Substitutions in a nanobody against a Sordariomycetes Duf167 domain protein

The starting design was a nanobody directed at a Duf167 domain protein from Sordariomycetes. All structures and all gains, losses and neutral effects described here were computed, not measured.

Target: MAAVLRYVSHARASATGTLFVLCHVRPRASKIREGVTAVTDDAVEICVSAPPRNGESNKAVIDVLHKALDIPKSRIEVFHGKKSRDKVIAVTGMSEREHETEDLVERMHHLLTQAVLKGKEP

Starting design: QVQLVESGGGLVQAEGSLRLSCLVSGDISEDDSLGWYRQAPGKQREFVARIFHEDFELYADSVRGRFTISKDNSKKTLYLQMGSLQPEDTAVYYCRLRSDDDYWGQGTQVTVSS

Numbering ran sequentially along each chain, with no antibody scheme, and all substitutions were in the binder. Its CDR2 residues Phe52, Phe56 and Leu58 covered a strand surface formed by the target's Leu22, His80 and Val88. Framework Tyr37 and Phe47, with Arg50 and Arg96, surrounded the target's loop residue Asp42. Ser33 of CDR1 and Arg98 of CDR3 met the target's Asp86.

Candidate 1 changed aspartate 32 to tyrosine, phenylalanine 56 to leucine, tyrosine 59 to aspartate and serine 99 to asparagine. Phe56 had rested on target Arg6, Phe20, His80 and Val88, while the others only grazed the target. With these substitutions, predicted engagement was impaired. No reliable pose emerged. Losing the Phe56 ring was a plausible cause, though untested alone.

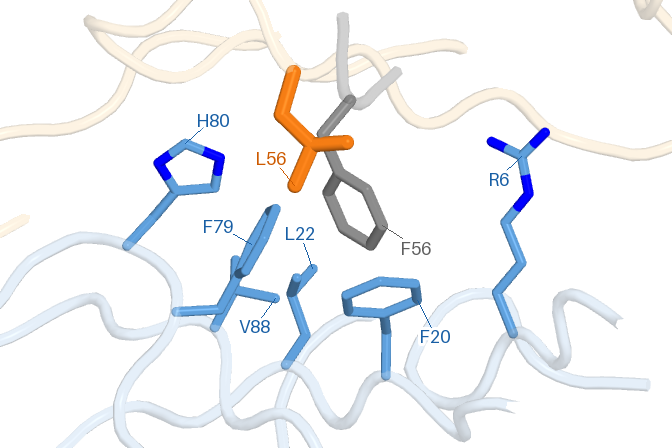
Phenylalanine 56 to leucine near target Arg6, Phe20, His80 and Val88, with the old side chain gray, the new one orange and target residues blue. Dashes in these pictures mark polar contacts in a single prediction; the text counts only contacts that most of the models share.

Candidate 2 changed leucine 58 to isoleucine, where CDR2 lay against target Leu22. Per the model, this probably boosted affinity, and it became the current lead. Ile58 kept Leu22 and also reached target Ala3, suggesting that the earlier branch in its side chain fitted this nonpolar spot better.

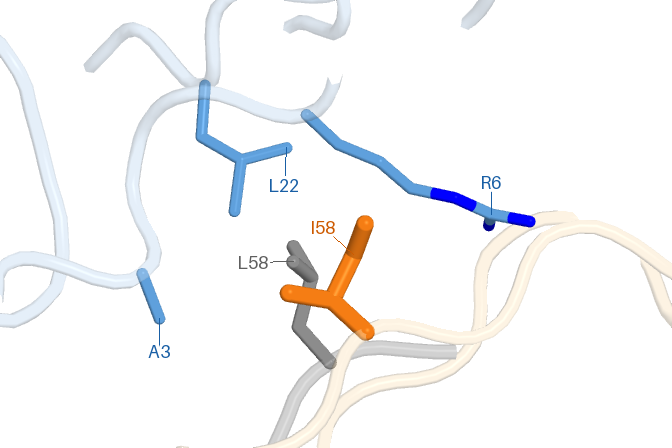
Leucine 58 to isoleucine beside target Ala3, Arg6 and Leu22.

Candidate 3 changed aspartate 31 to glutamate. In CDR1, Asp31 had touched target Gly81 and hydrogen-bonded to the Lys83 backbone. The predicted hold stayed about the same, so the lead was retained. The longer side chain added packing on target Lys83 and a bond to the Lys82 backbone, without evident benefit.

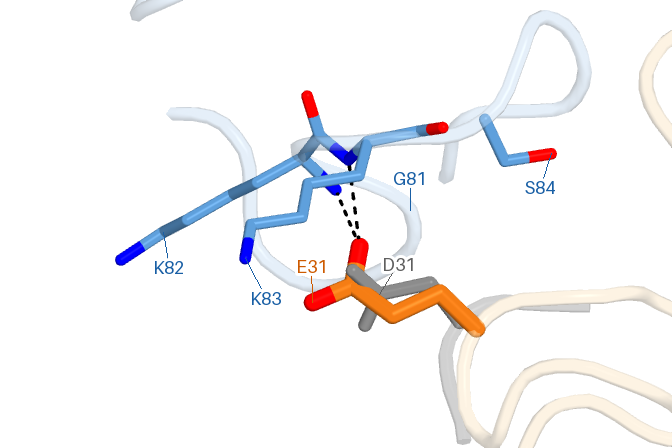
Aspartate 31 to glutamate beside target Gly81, Lys82 and Lys83.

Candidate 4 changed phenylalanine 52 to glutamate, phenylalanine 56 to tyrosine and isoleucine 58 to lysine. Together the old residues had covered target Leu22, His80, Val88 and their neighbors. The variant was computed to be strongly affinity-lowering and had no dependable pose. Charges probably suited this largely nonpolar patch poorly, particularly an acid near target Asp86.

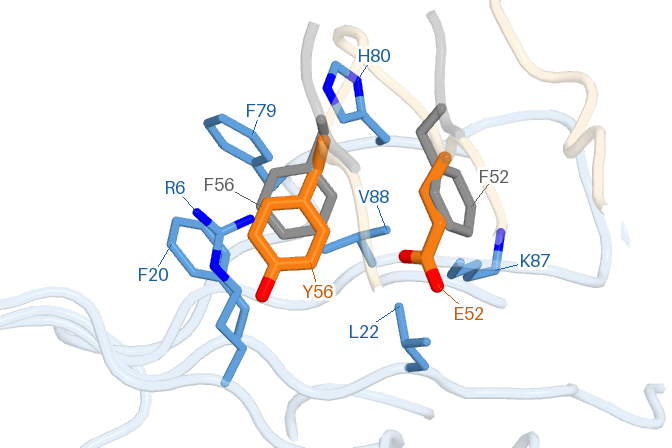
Phenylalanine 52 to glutamate and phenylalanine 56 to tyrosine, laid onto the earlier pose near target Leu22, His80 and Val88.

Candidate 5 changed serine 33 to threonine, phenylalanine 52 to tryptophan and glutamate 54 to aspartate. Ser33 had hydrogen-bonded to target Asp86, Phe52 had lain on target Leu22, His80, Asp86 and Val88, and Glu54 had no lasting contact. Predicted engagement was greatly enhanced, making this the current lead.

The pose shifted. Thr33 both bonded to and packed against target Asp86. Trp52 left Leu22 but bonded to the Asp86 backbone, as its ring NH allows, and Asp54 bonded to target His80. Binder Asp61 and Asp100 gained salt bridges to target Arg6 and Arg85, while binder His53 lost its packing on His80. The added polar pairings probably helped, but no substitution could take sole credit.

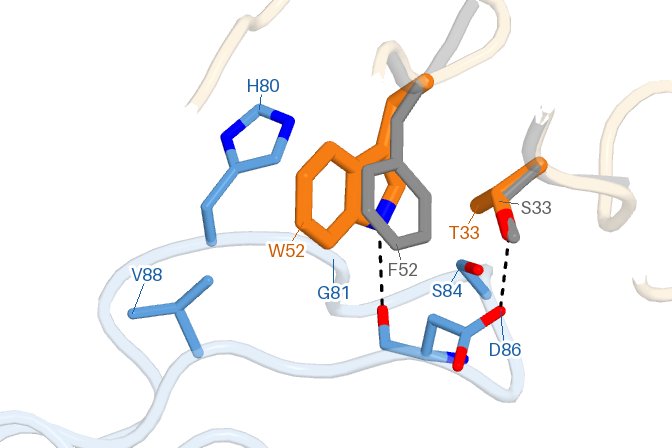
Phenylalanine 52 to tryptophan and serine 33 to threonine near target His80, Asp86 and Val88, with the old binder laid onto the new pose.

Candidate 6 changed glutamate 30 to aspartate, aspartate 31 to glutamate and aspartate 101 to glycine. Only Asp31 had held a steady contact, through its backbone to target Ser84. The model indicated little change in affinity, and the lead stood. Glu31 kept that bond and touched target Lys83, with which Asp30 formed a salt bridge. These peripheral additions apparently mattered little.

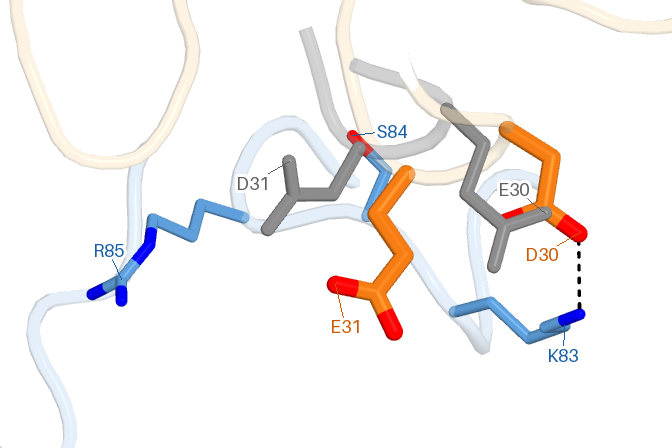
Aspartate 31 to glutamate and glutamate 30 to aspartate near target Lys83, Ser84 and Arg85.

Candidate 7 changed only glutamate 30 to aspartate, at a position without steady contact. The predicted hold was essentially unchanged, and the substitution was not kept. Asp30 also stayed free, so its earlier bridge to target Lys83 seemed to depend on context.

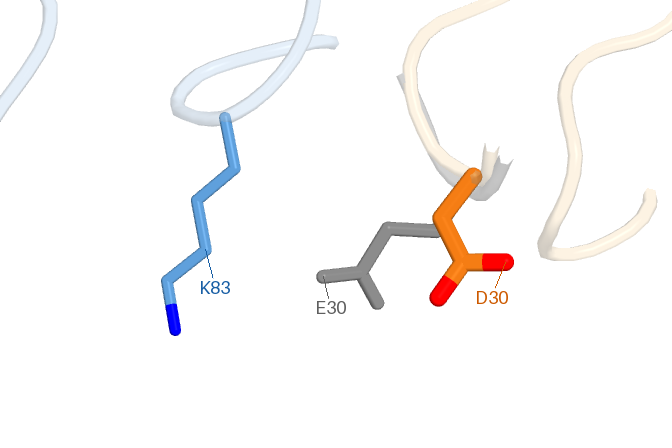
Glutamate 30 to aspartate near target Lys83.

Candidate 8 changed aspartate 31 to leucine, phenylalanine 56 to histidine and arginine 98 to histidine. Asp31 had bonded to target Ser84, Phe56 had rested on target Phe79 and His80, and Arg98 had touched target His24 and paired with Asp86. The variant was predicted to be sharply affinity-lowering, with no trustworthy pose. Histidine, shorter and mostly neutral, could probably not replace the arginine's salt bridge, though the other substitutions may have contributed.

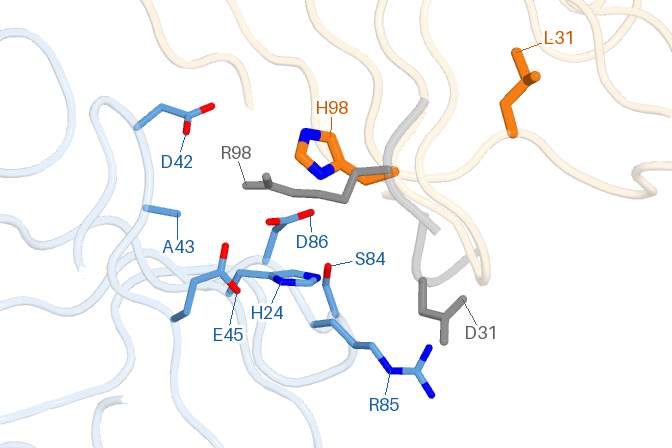
Arginine 98 to histidine and aspartate 31 to leucine, laid onto the earlier pose near target His24, Ser84 and Asp86.

Candidate 9 changed aspartate 31 to asparagine, arginine 50 to proline, aspartate 54 to asparagine and phenylalanine 56 to valine. The old residues had met target Ser84, Asp42, His80 and the Phe79–His80 pair, respectively. Modelled engagement was severely impaired, and the pose was unresolved. Proline removed the salt bridge to Asp42 and may also have distorted the binder's strand.

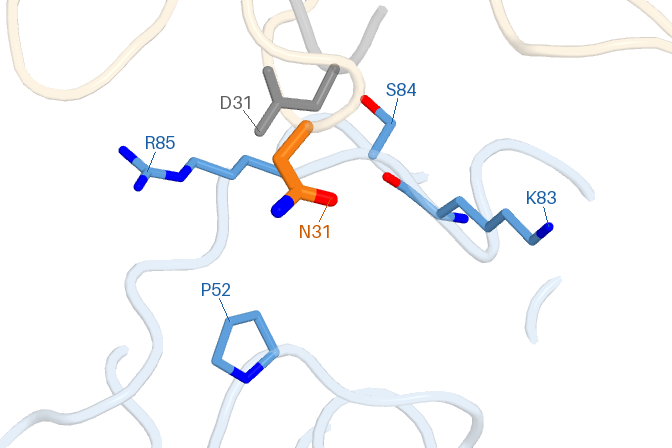
Aspartate 31 to asparagine near target Lys83, Ser84 and Arg85.

Candidate 10 changed aspartate 54 to serine, at the hydrogen bond to target His80. Per the model, this probably lowered affinity. Ser54 still made the bond, and binder Asp31 and Arg50 gained some packing. A charged carboxylate was perhaps a stronger partner for the histidine than a neutral hydroxyl.

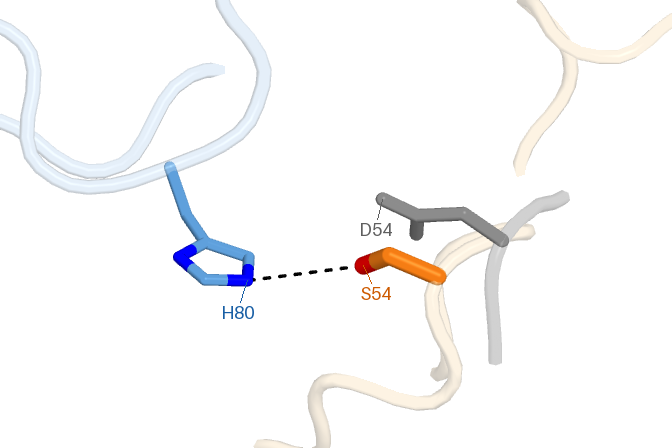
Aspartate 54 to serine beside target His80.

Candidate 11 changed aspartate 31 to serine, where the backbone had bonded to target Ser84. The predicted hold remained about level, leaving the lead in place. The bond survived, as expected for one that did not use the side chain.

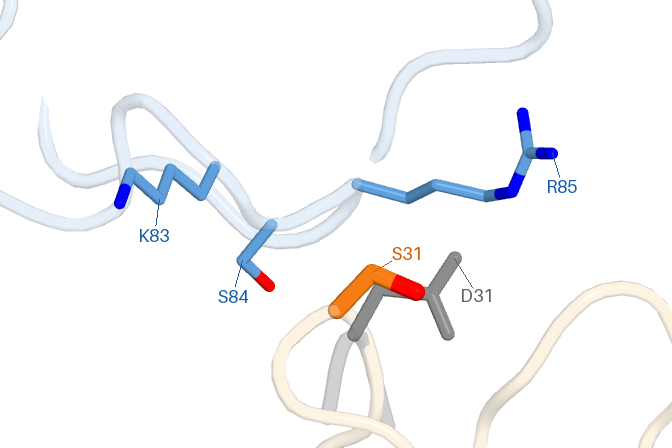
Aspartate 31 to serine near target Lys83, Ser84 and Arg85.

Candidate 12 changed aspartate 54 to leucine, again at the contact with target His80. The variant was computed to be strongly affinity-lowering. Leu54, unable to hydrogen-bond through its side chain, lay on target Phe79. The pose moved, and binder Trp52 lost target Asp86 while gaining Leu22. The bond to His80 had probably helped fix CDR2 in position.

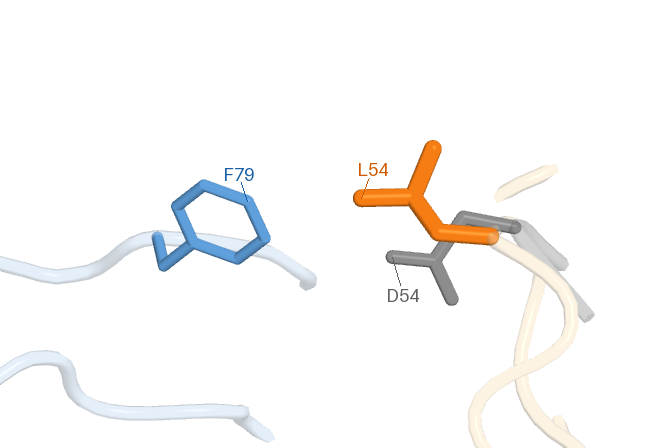
Aspartate 54 to leucine near target Phe79, with the old binder laid onto the new pose.

Candidate 13 changed aspartate 31 to tyrosine, threonine 33 to aspartate, phenylalanine 56 to leucine and arginine 96 to leucine. These positions had engaged target Ser84, Asp86, the Phe79–His80 pair and Asp42, respectively. Predicted engagement fell steeply, and no credible pose was found. Placing an acid against Asp86 while removing a positive partner of Asp42 offered a likely explanation.

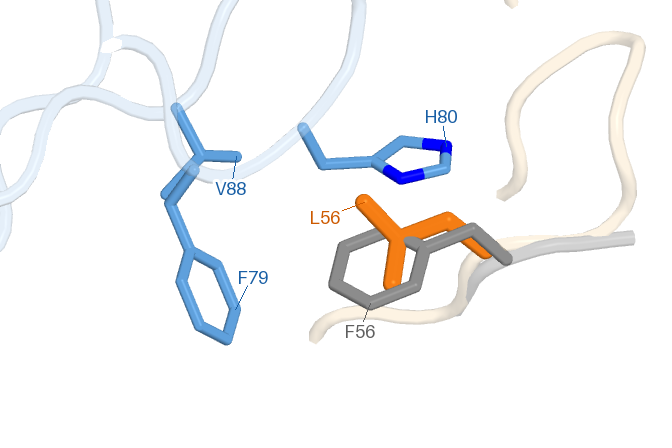
Phenylalanine 56 to leucine, laid onto the earlier pose near target Phe79, His80 and Val88.

Candidate 14 changed glutamate 30 to aspartate, aspartate 31 to glutamate, glutamate 57 to threonine and aspartate 102 to serine. Only Asp31 had touched the target steadily, at Ser84. The model indicated a probable boost in affinity, and this became the current lead.

Glu31 kept that bond and added a backbone bond and a salt bridge to target Arg85. Binder Arg50, Trp52 and Arg98 gained contacts with target Asp86, Ser84 and Asp42, respectively. The other substituted residues stayed free. Because the same substitutions at 30 and 31 had brought no gain in candidate 6, Glu31 could not be credited alone.

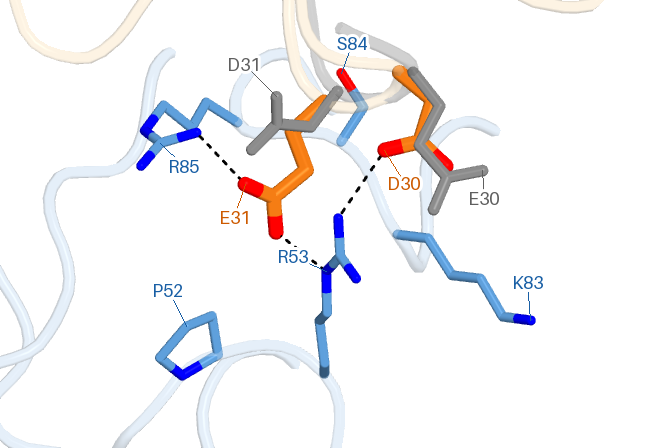
Aspartate 31 to glutamate and glutamate 30 to aspartate near target Lys83, Ser84 and Arg85.

Candidate 15 changed threonine 33 to arginine, arginine 50 to threonine and aspartate 54 to glutamate. Thr33 and Arg50 had contacted target Asp86, Arg50 had also paired with Asp42, and Asp54 had bonded to target His80. The predicted hold loosened greatly, with no settled pose. Arg33 may have been too bulky despite its suitable charge, and Thr50 could not supply the salt bridge.

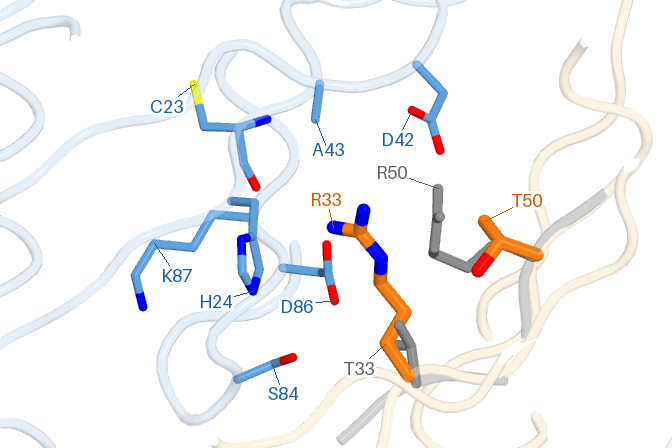
Threonine 33 to arginine and arginine 50 to threonine, laid onto the earlier pose near target Asp42 and Asp86.

Candidate 16 changed aspartate 54 to glutamate, phenylalanine 56 to arginine, isoleucine 58 to proline and arginine 96 to leucine. The old residues had met target His80, the Phe79–His80 pair, Leu22 and Asp42, respectively. The variant was modelled as strongly affinity-lowering. In a shifted pose, Glu54 and Leu96 lost contact, Arg56 moved to target Phe20 and Leu22, and Pro58 stayed on Leu22. Binder Glu31 also released target Arg85. Losing several anchors together probably outweighed the new contacts.

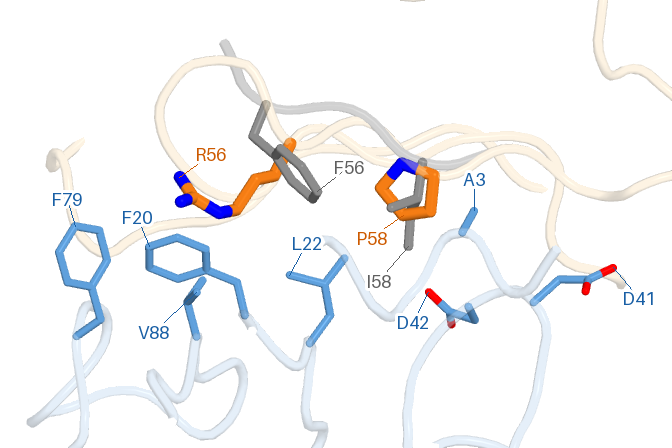
Phenylalanine 56 to arginine and isoleucine 58 to proline near target Phe20, Leu22 and Phe79, with the old binder laid onto the new pose.

Candidate 17 changed threonine 33 to alanine, where the old residue had bonded to and packed against target Asp86. Predicted engagement was greatly impaired. Ala33 kept the packing but lacked the hydroxyl, and binder Glu31 and Asp100 each lost a contact with target Arg85. The hydrogen bond thus appeared to steady the neighboring interface too.

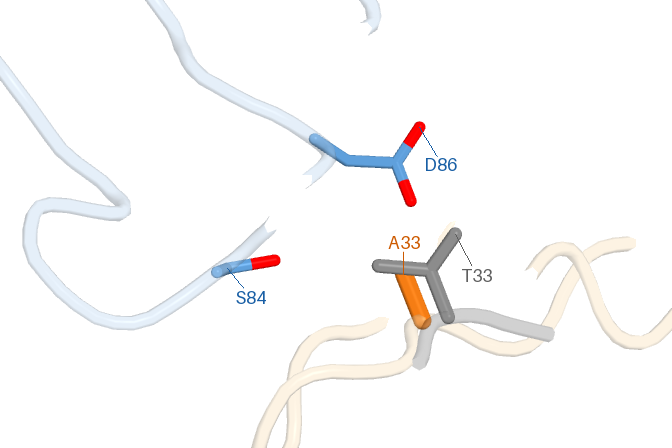
Threonine 33 to alanine beside target Ser84 and Asp86.

Candidate 18 changed glutamate 31 to tyrosine, threonine 33 to leucine and arginine 50 to serine. These had held target Ser84 and Arg85, Asp86, and Asp42 and Asp86, respectively. Per the model, affinity probably dropped sharply. No reliable pose remained, plausibly because the Thr33 hydroxyl and both charged side chains were gone.

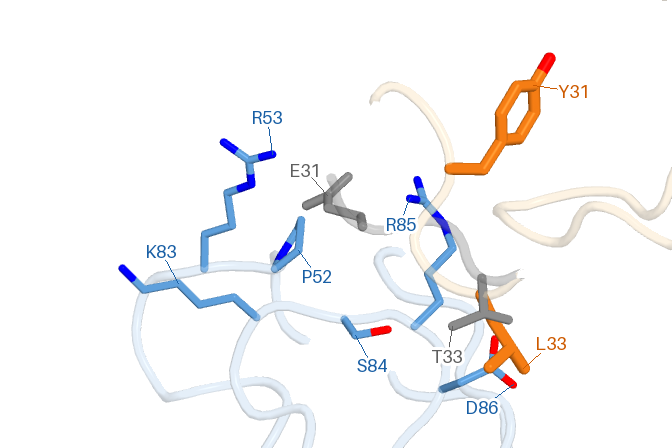
Glutamate 31 to tyrosine and threonine 33 to leucine, laid onto the earlier pose near target Ser84, Arg85 and Asp86.

Candidate 19 changed glutamate 31 to leucine, threonine 33 to serine, serine 99 to threonine and aspartate 100 to threonine. Glu31 and Asp100 had formed salt bridges with target Arg85, Thr33 had held Asp86, and the backbones at 99 and 100 had bonded to target His24 and Arg26. The predicted hold loosened. Those backbone bonds survived, but Leu31 lost contact, Ser33 bonded without packing, and Thr100 offered Arg85 only a hydrogen bond. Binder Asp30 took up a bridge to Arg85, apparently without fully compensating.

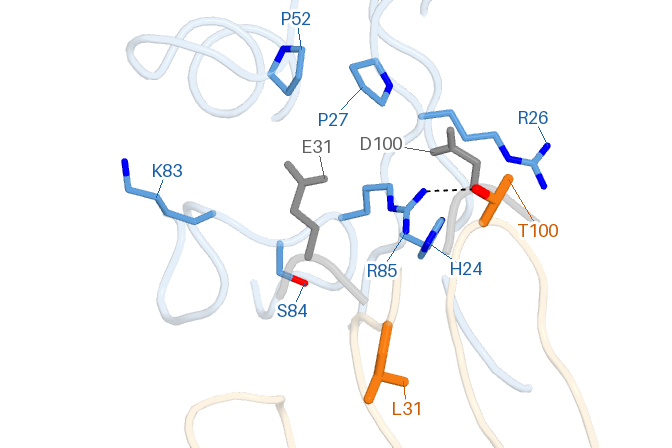
Aspartate 100 to threonine and glutamate 31 to leucine near target Arg26, Ser84 and Arg85.

The best design overall was candidate 14, which also carried the substitutions of candidates 2 and 5. It had a confidently modelled interface and was predicted to bind far better than the start.

Final design: QVQLVESGGGLVQAEGSLRLSCLVSGDISDEDTLGWYRQAPGKQREFVARIWHDDFTIYADSVRGRFTISKDNSKKTLYLQMGSLQPEDTAVYYCRLRSDDSYWGQGTQVTVSS

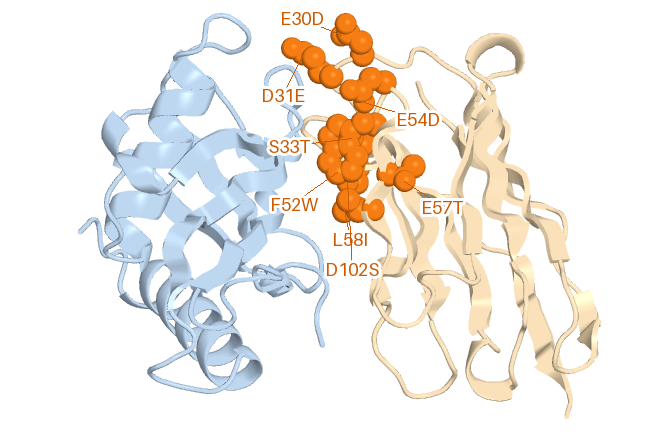
The final complex, with the target pale blue, the binder pale orange and side chains that differ from the start as orange spheres.

The predictions favored a small hydroxyl-bearing residue at binder position 33, preferably threonine, against target Asp86, and aspartate at 54 against target His80. Single substitutions supported these most directly, along with isoleucine over leucine at 58 by target Leu22. They also favored Trp52 over target His80, Asp86 and Val88, Phe56 on target Phe79 and His80, and binder Arg50, Arg96 and Arg98 around the target's Asp42 and Asp86, though these were only ever changed in combinations. Binder Tyr37 and Phe47 flanked Asp42 and were never varied.

At the edges, the favored design set acids against the target's arginines: Glu31, Asp32 and Asp100 at Arg85, and Asp61 at Arg6, where binder Arg64 remained an untested like-charge neighbor. Positions 30 and 31 tolerated conservative polar substitutions. The predictions disfavored nonpolar residues at 33 or 54, and combinations that put charges on the nonpolar CDR2 contacts, replaced Phe56 or removed the arginines facing the target's aspartates.